Student: The target is an acyl-CoA thioesterase from Eubacteriales: MLFETKIKVRYQETDQMGIAHHSVYPIWYEEARTNFIKFCLNISYSEIEKIGILFPLSKLNCKYIKPALYEDILTIHTFLKNISPVKLEFEYKIYKNNELINTGYTEHPFVNKDFKLINLKKQNLELYNIINSAYKN

The starting binder is a nanobody, numbered sequentially along its chain: QVKLQESGGGLVQPGESLTLSCAVSVRDFSRYILGWYRQAPGKQREMVASIGSNGATSYLDSVKGRFTVSRDNTKNTVKLQMNSLKPEDTAIYYCNAWLRENLKKIDYWGQGTQVTVSS

In silico complex, binder last:
Amino acid sequence: MLFETKIKVRYQETDQMGIAHHSVYPIWYEEARTNFIKFCLNISYSEIEKIGILFPLSKLNCKYIKPALYEDILTIHTFLKNISPVKLEFEYKIYKNNELINTGYTEHPFVNKDFKLINLKKQNLELYNIINSAYKN
Amino acid sequence: QVKLQESGGGLVQPGESLTLSCAVSVRDFSRYILGWYRQAPGKQREMVASIGSNGATSYLDSVKGRFTVSRDNTKNTVKLQMNSLKPEDTAIYYCNAWLRENLKKIDYWGQGTQVTVSS
């Protein structure tokens, strides 16, 4: 199944030459990841936080293949690469006119409200099974 | 009482188009993820197209570029525009609406509408 997010590169995201700054790509990943979670799980981050669970970003990889320019329309494919009882891993592929321009990876440990690592399978089996079911399907 | 009513199915020739529509009588329609599924005889039901509450879409690979899902939150409808139809698209098409509340999945299905593309 293909999950897509569309982004239009904004002026404030670019340098004087109209080239998107390297620091905006994680923001685009976050938008795509948020859409993926809402679409696949129909749960917002705020709903997950209400049950005392957070999954902050602990690792980010970004590979810049080709530049994005002001007003480009980008397509971001978002993949749930892996789930374990202790973390989520996402991959991102960004396309311009069907040409791959960027790849990304983010890693998100499960933590409680005190930012201590938890085993999600033990702490909330129902949420773990929801996410794991979306990964395997 | 929740009802999902599909319409727009029928018999067409290869290369023709159909538009399926589904009227969804739920409270808070805008919160639901909406989808179109299909089942050919002897096959498992498969997701064809889905559209989330935030407008994100997903498609079966074999229909991408030919089918378009859309929603109208003012009319509580979801539509599937099916272009360049092929005999392998022949199936019963089902409308689906679902959401999750308190970690519980709540989903509803229509009765289905037949789409037949002559070979």
């Amino acid at each position: 199944m293909l999950f897509e997010t569309k982004i239009k590169v904004r002026y404030q995201e670019t340098d004087q030459m109209g080239i998107a700054h390297h620091s905006v790509y994680p923001i685009w990943y976050e938008e795509a990841r948020t859409n993926f979670i809402k679409f696949c799980l129909n749960i917002s981050y705020s709903e997950i936080e209400k049950i005392g669970i957070l999954f902050p970003l602990s690792k980010l990889n970004c590979k810049y293949i080709k530049p994005a320019l002001y007003e480009d329309i980008l397509t971001i494919h978002t993949f749930l690469k892996n789930i374990s009882p202790v973390k989520l891993e996402f991959e991102y592929k960004i396309y311009k006119n069907n040409e791959l321009i960027n790849t990304g990876y983010t890693e998100h440990p499960f933590v409680n409200k005190d930012f201590k690592l938890i085993n999600l399978k033990k702490q909330n089996l129902e949420l773990y099974n929801i996410i794991n079911s979306a990964y395997k399907n | 009482q929740v009802k999902l009513q599909e319409s727009g199915g029928g018999l067409v020739q290869p290369g023709e188009s159909l538009t399926l529509s589904c009227a969804v009588s739920v409270r808070d329609f805008s919160r639901y993820i909406l989808g179109w599924y299909r089942q050919a005889p002897g096959k498992q039901r498969e997701m064809v197209a889905s559209i989330g509450s935030n407008g994100a879409t997903s498609y079966l690979d074999s229909v991408k570029g030919r089918f378009t899902v859309s929603r109208d939150n003012t009319k509580n409808t979801v539509k599937l525009q099916m272009n360049s139809l092929k005999p392998e698209d022949t199936a019963i098409y089902y409308c689906n609406a679902w959401l999750r509340e308190n970690l519980k999945k709540i989903d509803y299905w229509g009765q289905g509408t037949q789409v037949t593309v002559s070979s």

How does it sit on the target?

Tutor: It has no reliably predicted position. All the structures and binding outcomes here are computed, and none has been checked by experiment. Each mutant is compared with the reference, the best design so far.

Student: How does T57→N/S58→T/L103→I change affinity?

Tutor: It probably lowers it. Positions 57 and 58 are in CDR2 and 103 is in CDR3. Neither design docks convincingly, so contacts cannot explain the drop.

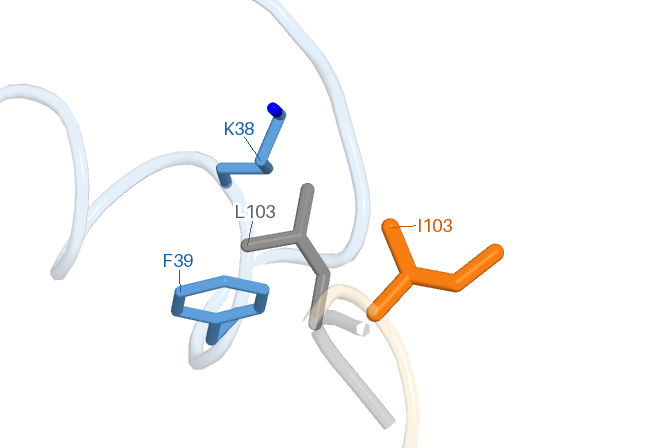
L103→I near target K38 and F39, with the old binder laid onto the new pose (old side chain gray, new orange, target blue). Each close-up shows one of several predicted models, with close polar atoms joined by dashes; the discussion ignores those that don't recur across predictions.

Student: Estimate whether I33→N, in CDR1, improves, impairs or maintains binding.

Tutor: It likely impairs it. A hydrophobic side chain becomes polar, but with the placement still uncertain, I can't point to a lost contact.

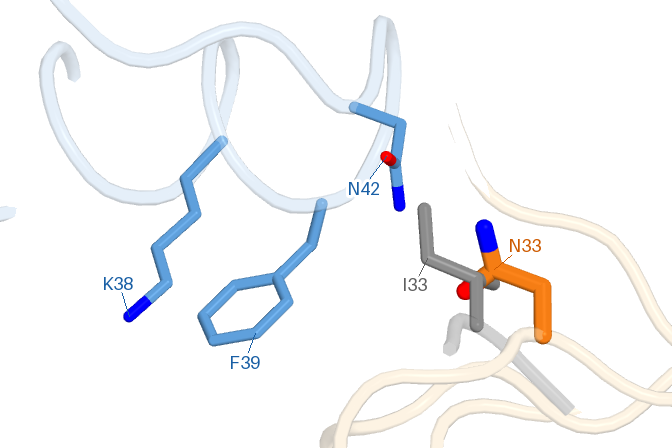
I33→N with target K38, F39 and N42.

Student: Is G52→I something I'd regret ordering?

Tutor: No, predicted binding improves greatly. The nanobody now takes a definite position, with this CDR2 isoleucine against N35, K38 and F39 of a target helix. Glycine has no side chain, so the added hydrophobic bulk plausibly anchors the loop on the phenyl ring and the lysine's carbon chain. This becomes the reference.

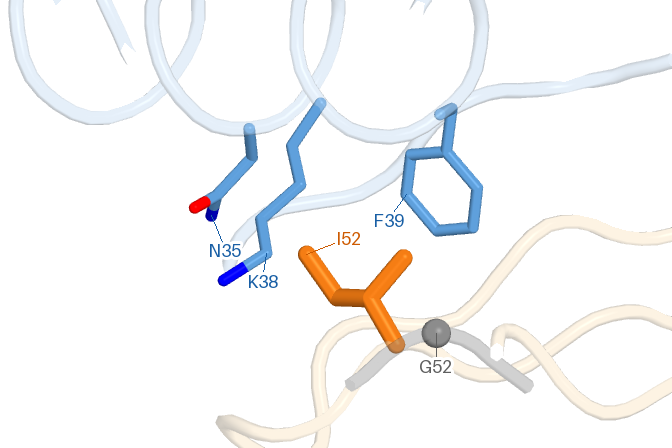
G52→I with target N35, K38 and F39.

Student: Does R100→V, in CDR3, improve binding?

Tutor: No, it is predicted to make binding much worse. The arginine hydrogen-bonds to the backbone of target C40 and L41 and rests against I130. Valine is short and has no side-chain donor, which may be why the mutant has no dependable pose.

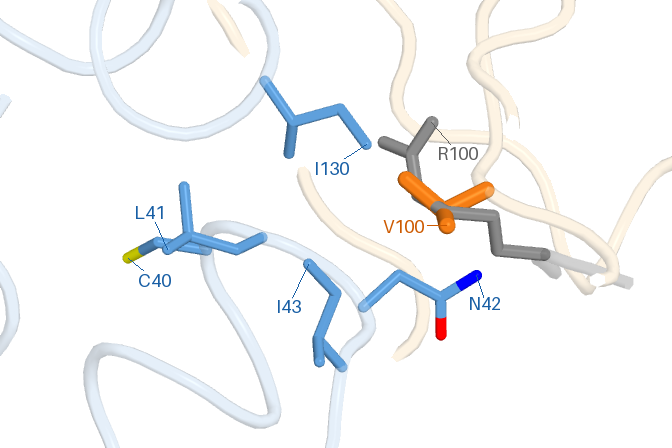
R100→V with target C40, L41, N42, I43 and I130.

Student: How does R100→P change affinity?

Tutor: It probably lowers it sharply, and the docking again becomes uncertain. Proline cannot supply arginine's hydrogen bonds either, and it also constrains the loop.

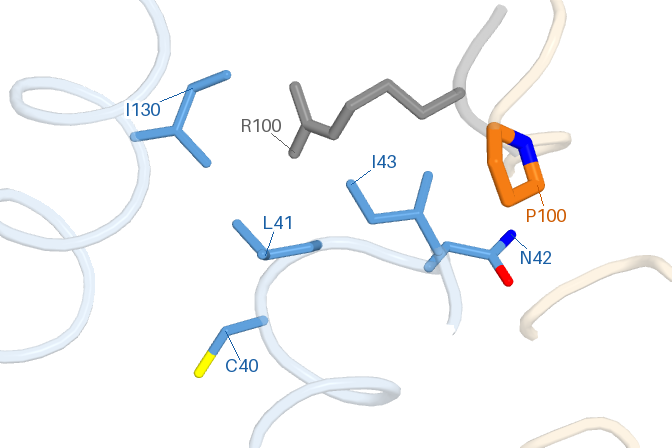
R100→P laid onto the reference pose, with target C40, L41, N42, I43 and I130.

Student: What is your estimate for L103→E?

Tutor: It likely impairs binding severely. The leucine lies against target E126 and L127, and with glutamate no clear binding mode remains. Losing hydrophobic contact while placing a negative charge beside E126 is a plausible cause.

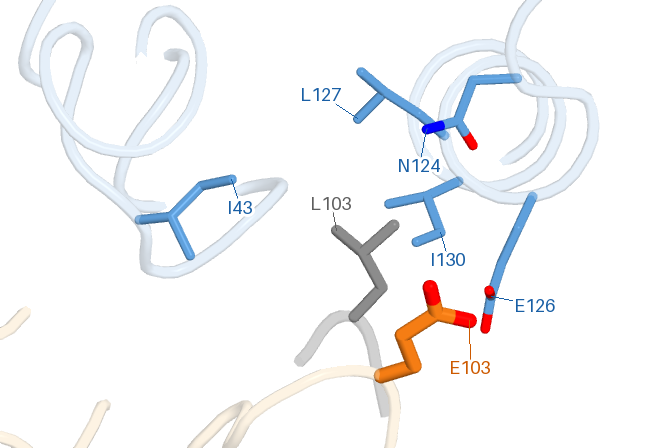
L103→E laid onto the reference pose, with target I43, N124, E126, L127 and I130.

Student: Would I regret ordering I51→S in the binder's CDR2?

Tutor: Probably; predicted binding gets worse. The isoleucine only grazes target F39, and serine makes no lasting contact. Binder R100 also loses its hydrogen bond to the target's C40 backbone. Since the direct contact is so slight, the isoleucine may matter mainly by supporting the loop.

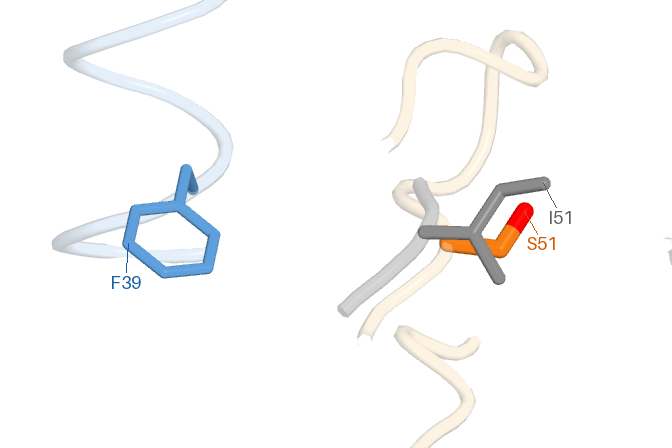
Binder I51→S with target F39.

Student: Does L103→F improve binding?

Tutor: No, the prediction is much worse. Leucine's contacts with target E126 and L127 give way to an unresolved pose. Phenylalanine is hydrophobic too, so I infer that shape matters here and a rigid ring fits poorly.

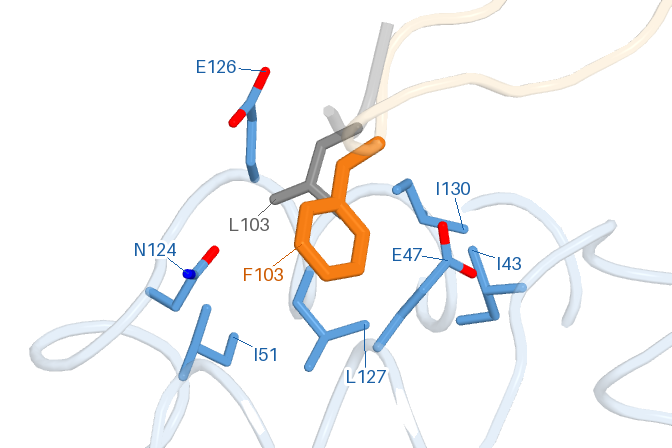
L103→F with target I43, E47, I51, N124, E126, L127 and I130.

Student: How does S58→M change affinity?

Tutor: It probably leaves it about unchanged. Serine hydrogen-bonds to the backbone of target L2 and touches F3 and F39. Methionine gives up the bond, keeps both rings and adds target M1, perhaps an even trade. The reference keeps serine.

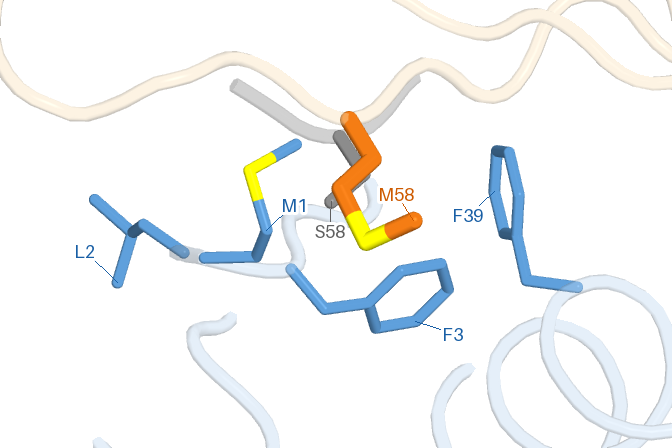
S58→M with target M1, L2, F3 and F39.

Student: Estimate the effect of S30→T/S53→D/T57→S.

Tutor: It likely improves binding. In CDR2, position 53 goes from a hydrogen bond with target K38 to packing and a salt bridge with it. Position 57 keeps its backbone pairing with target E4, and position 30, in CDR1, has no stable contact either way. Binder R100 loses its bond to the target's C40 backbone. The charge pair is an attractive explanation, but the mutations come together, so none can take the credit. All three enter the reference.

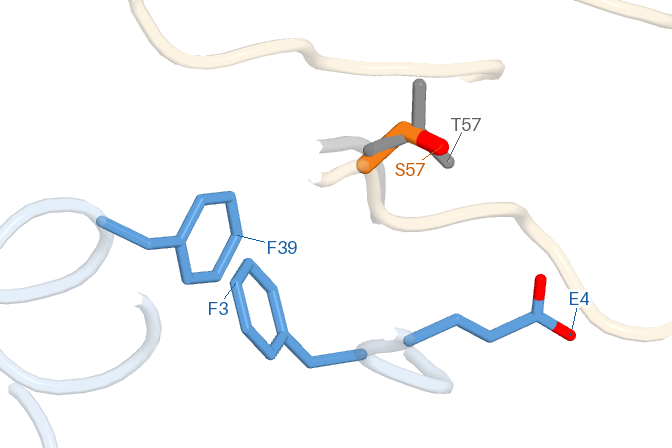
T57→S with target F3, E4 and F39.

Student: Is I33→M one I'd regret?

Tutor: Probably; computed binding gets worse. Both side chains touch target F39 and N42. Elsewhere, binder S58 gains contact with target M1 and binder R100 gains a backbone bond with target N42, while binder L103 loses target I43. These shifts don't clearly explain the result.

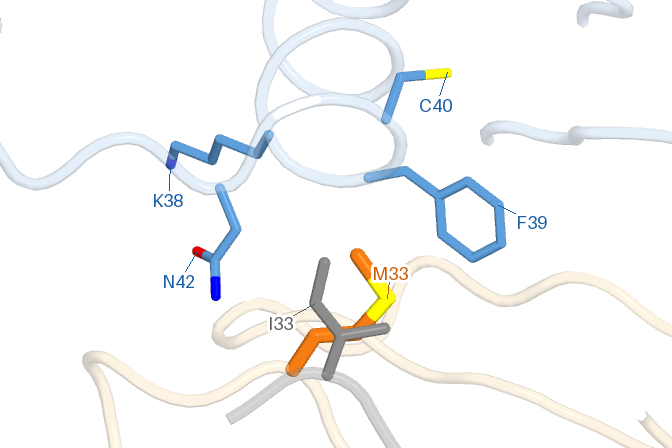
I33→M with target K38, F39, C40 and N42.

Student: Does S57→D improve binding?

Tutor: No, it is expected to make binding worse. Serine's backbone hydrogen-bonds to that of target E4, whereas aspartate only brushes F3 and E4. Binder M47, A56 and S58 also lose their links to target M1, N35 and L2 respectively, though binder L103 gains target L127. Repulsion from E4 may loosen this edge of the interface.

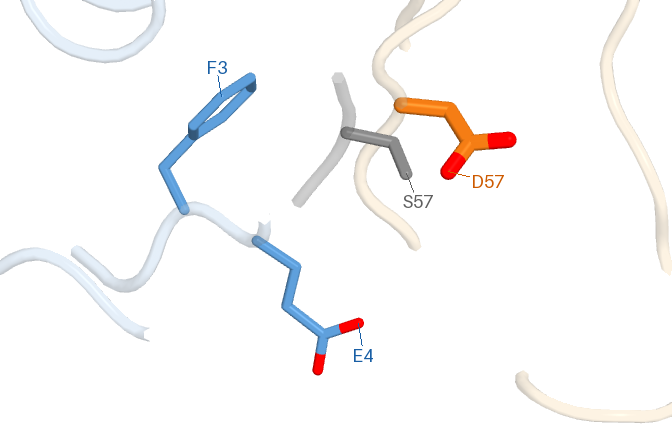
S57→D with target F3 and E4.

Student: How does S58→A change affinity?

Tutor: It probably raises it. Alanine drops the hydrogen bond to the target's L2 backbone but stays against F3 and F39. Since methionine also does without that bond at no net cost, it seems dispensable, and a small nonpolar group may suit these rings best. A58 joins the reference.

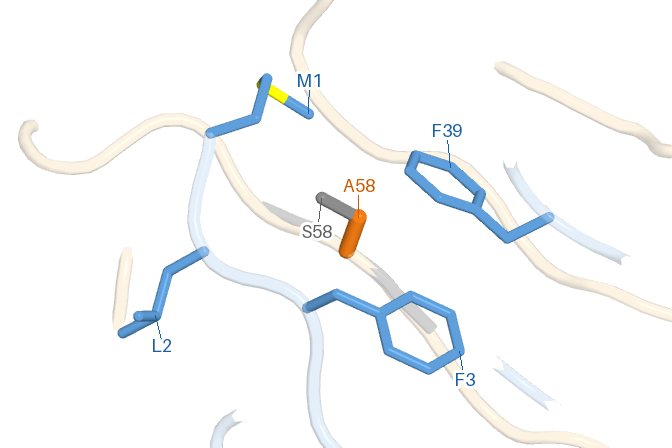
S58→A with target M1, L2, F3 and F39.

Student: Estimate what Y32→S/R100→K/L103→V does.

Tutor: It likely impairs binding. Position 32, in CDR1, has no consistent contact before or after. Lysine trades arginine's bond to the target's L41 backbone and its packing on I43 and I130 for contact with N42 and a salt bridge to E47. Leucine nestles among target I43, I51, E126 and I130, while valine leaves I51 and hardly reaches the rest. Binder A58 and W98 gain contacts, and binder R31 loses its bond to target N42. Looser CDR3 packing could be responsible, but no mutation is isolated.

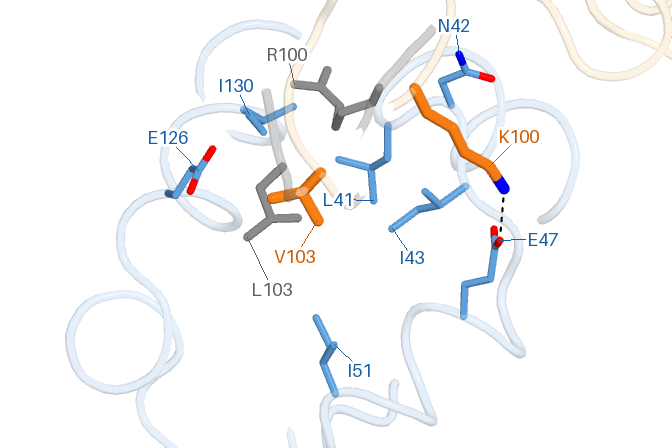
R100→K/L103→V with target L41, N42, I43, E47, I51, E126 and I130.

Student: Would I regret ordering Y32→T/S50→L/A56→E?

Tutor: Probably; predicted binding gets far worse, and the nanobody no longer settles in place. In the reference's CDR2, S50 touches target F39 and A56 touches F3 and N35, while binder Y32 has no persistent partner. Larger side chains may crowd those CDR2 sites, though I can't separate the three effects.

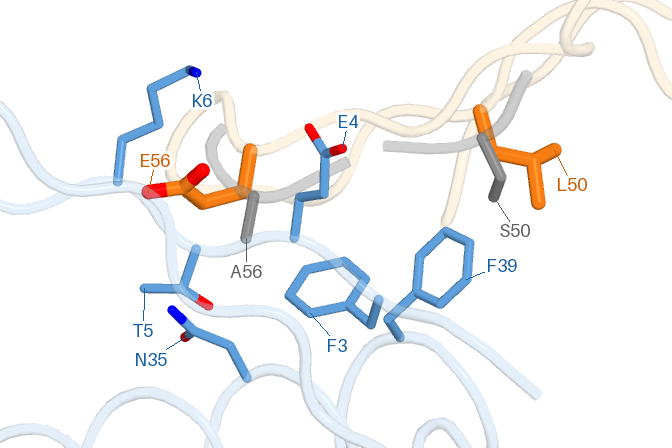
S50→L/A56→E with target F3, E4, T5, K6, N35 and F39.

Student: Does S57→Y improve binding?

Tutor: No, the prediction is worse. Tyrosine keeps the backbone pairing with target E4, adds another hydrogen bond to it and lies against E4 and K6. Binder A58 also gains target M1. The contacts don't account for the decline, so having more of them is no guarantee.

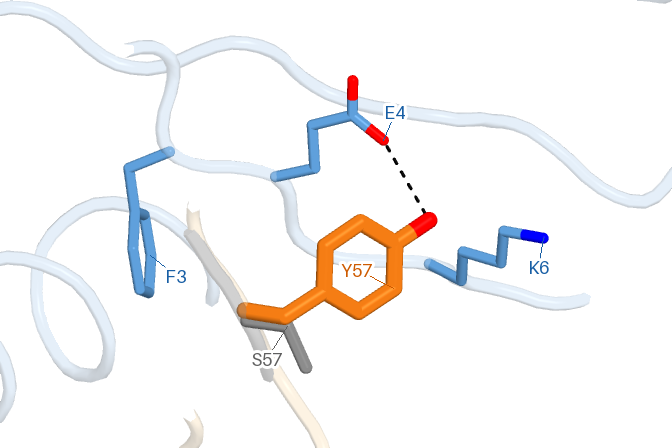
S57→Y with target F3, E4 and K6.

Student: Which design comes out best overall?

Tutor: The one carrying S30→T/G52→I/S53→D/T57→S/S58→A. It has a confidently modelled interface and is predicted to bind far better than the start: QVKLQESGGGLVQPGESLTLSCAVSVRDFTRYILGWYRQAPGKQREMVASIIDNGASAYLDSVKGRFTVSRDNTKNTVKLQMNSLKPEDTAIYYCNAWLRENLKKIDYWGQGTQVTVSS

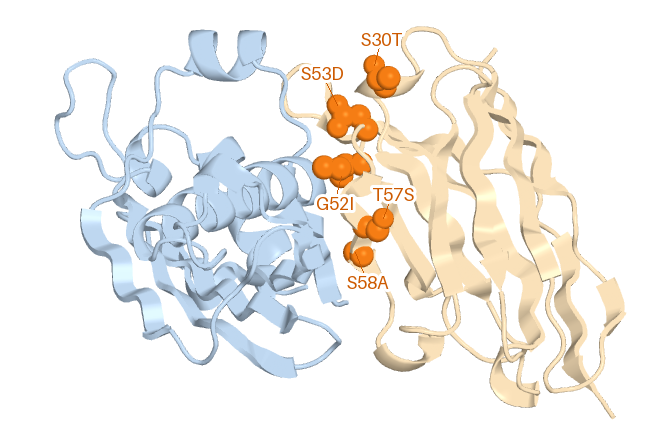
The final complex, with the target pale blue, the binder pale orange and side chains that differ from the start as orange spheres.

Student: So what does this target want from a binder?

Tutor: The predictions favor hydrophobic cover around target F39, above all from binder I52, with I33 alongside and small residues at 50, 56 and 58, where alanine does best of those tried. They favor a design with D53 paired to target K38, and with the backbones of binder S57 and Y59 bonded to target E4 and L2. The framework joins in, with M47 and L60 on target M1 and K64 forming a salt bridge to E4.

In CDR3, they favor arginine at 100, reaching the target's L41 backbone, and leucine at 103, fitting among target I43, I51, E126 and I130. They argue against valine or proline at 100, an acid or aromatic ring at 103, aspartate or tyrosine at 57, and replacing the binder's isoleucine with serine at 51 or with asparagine or methionine at 33.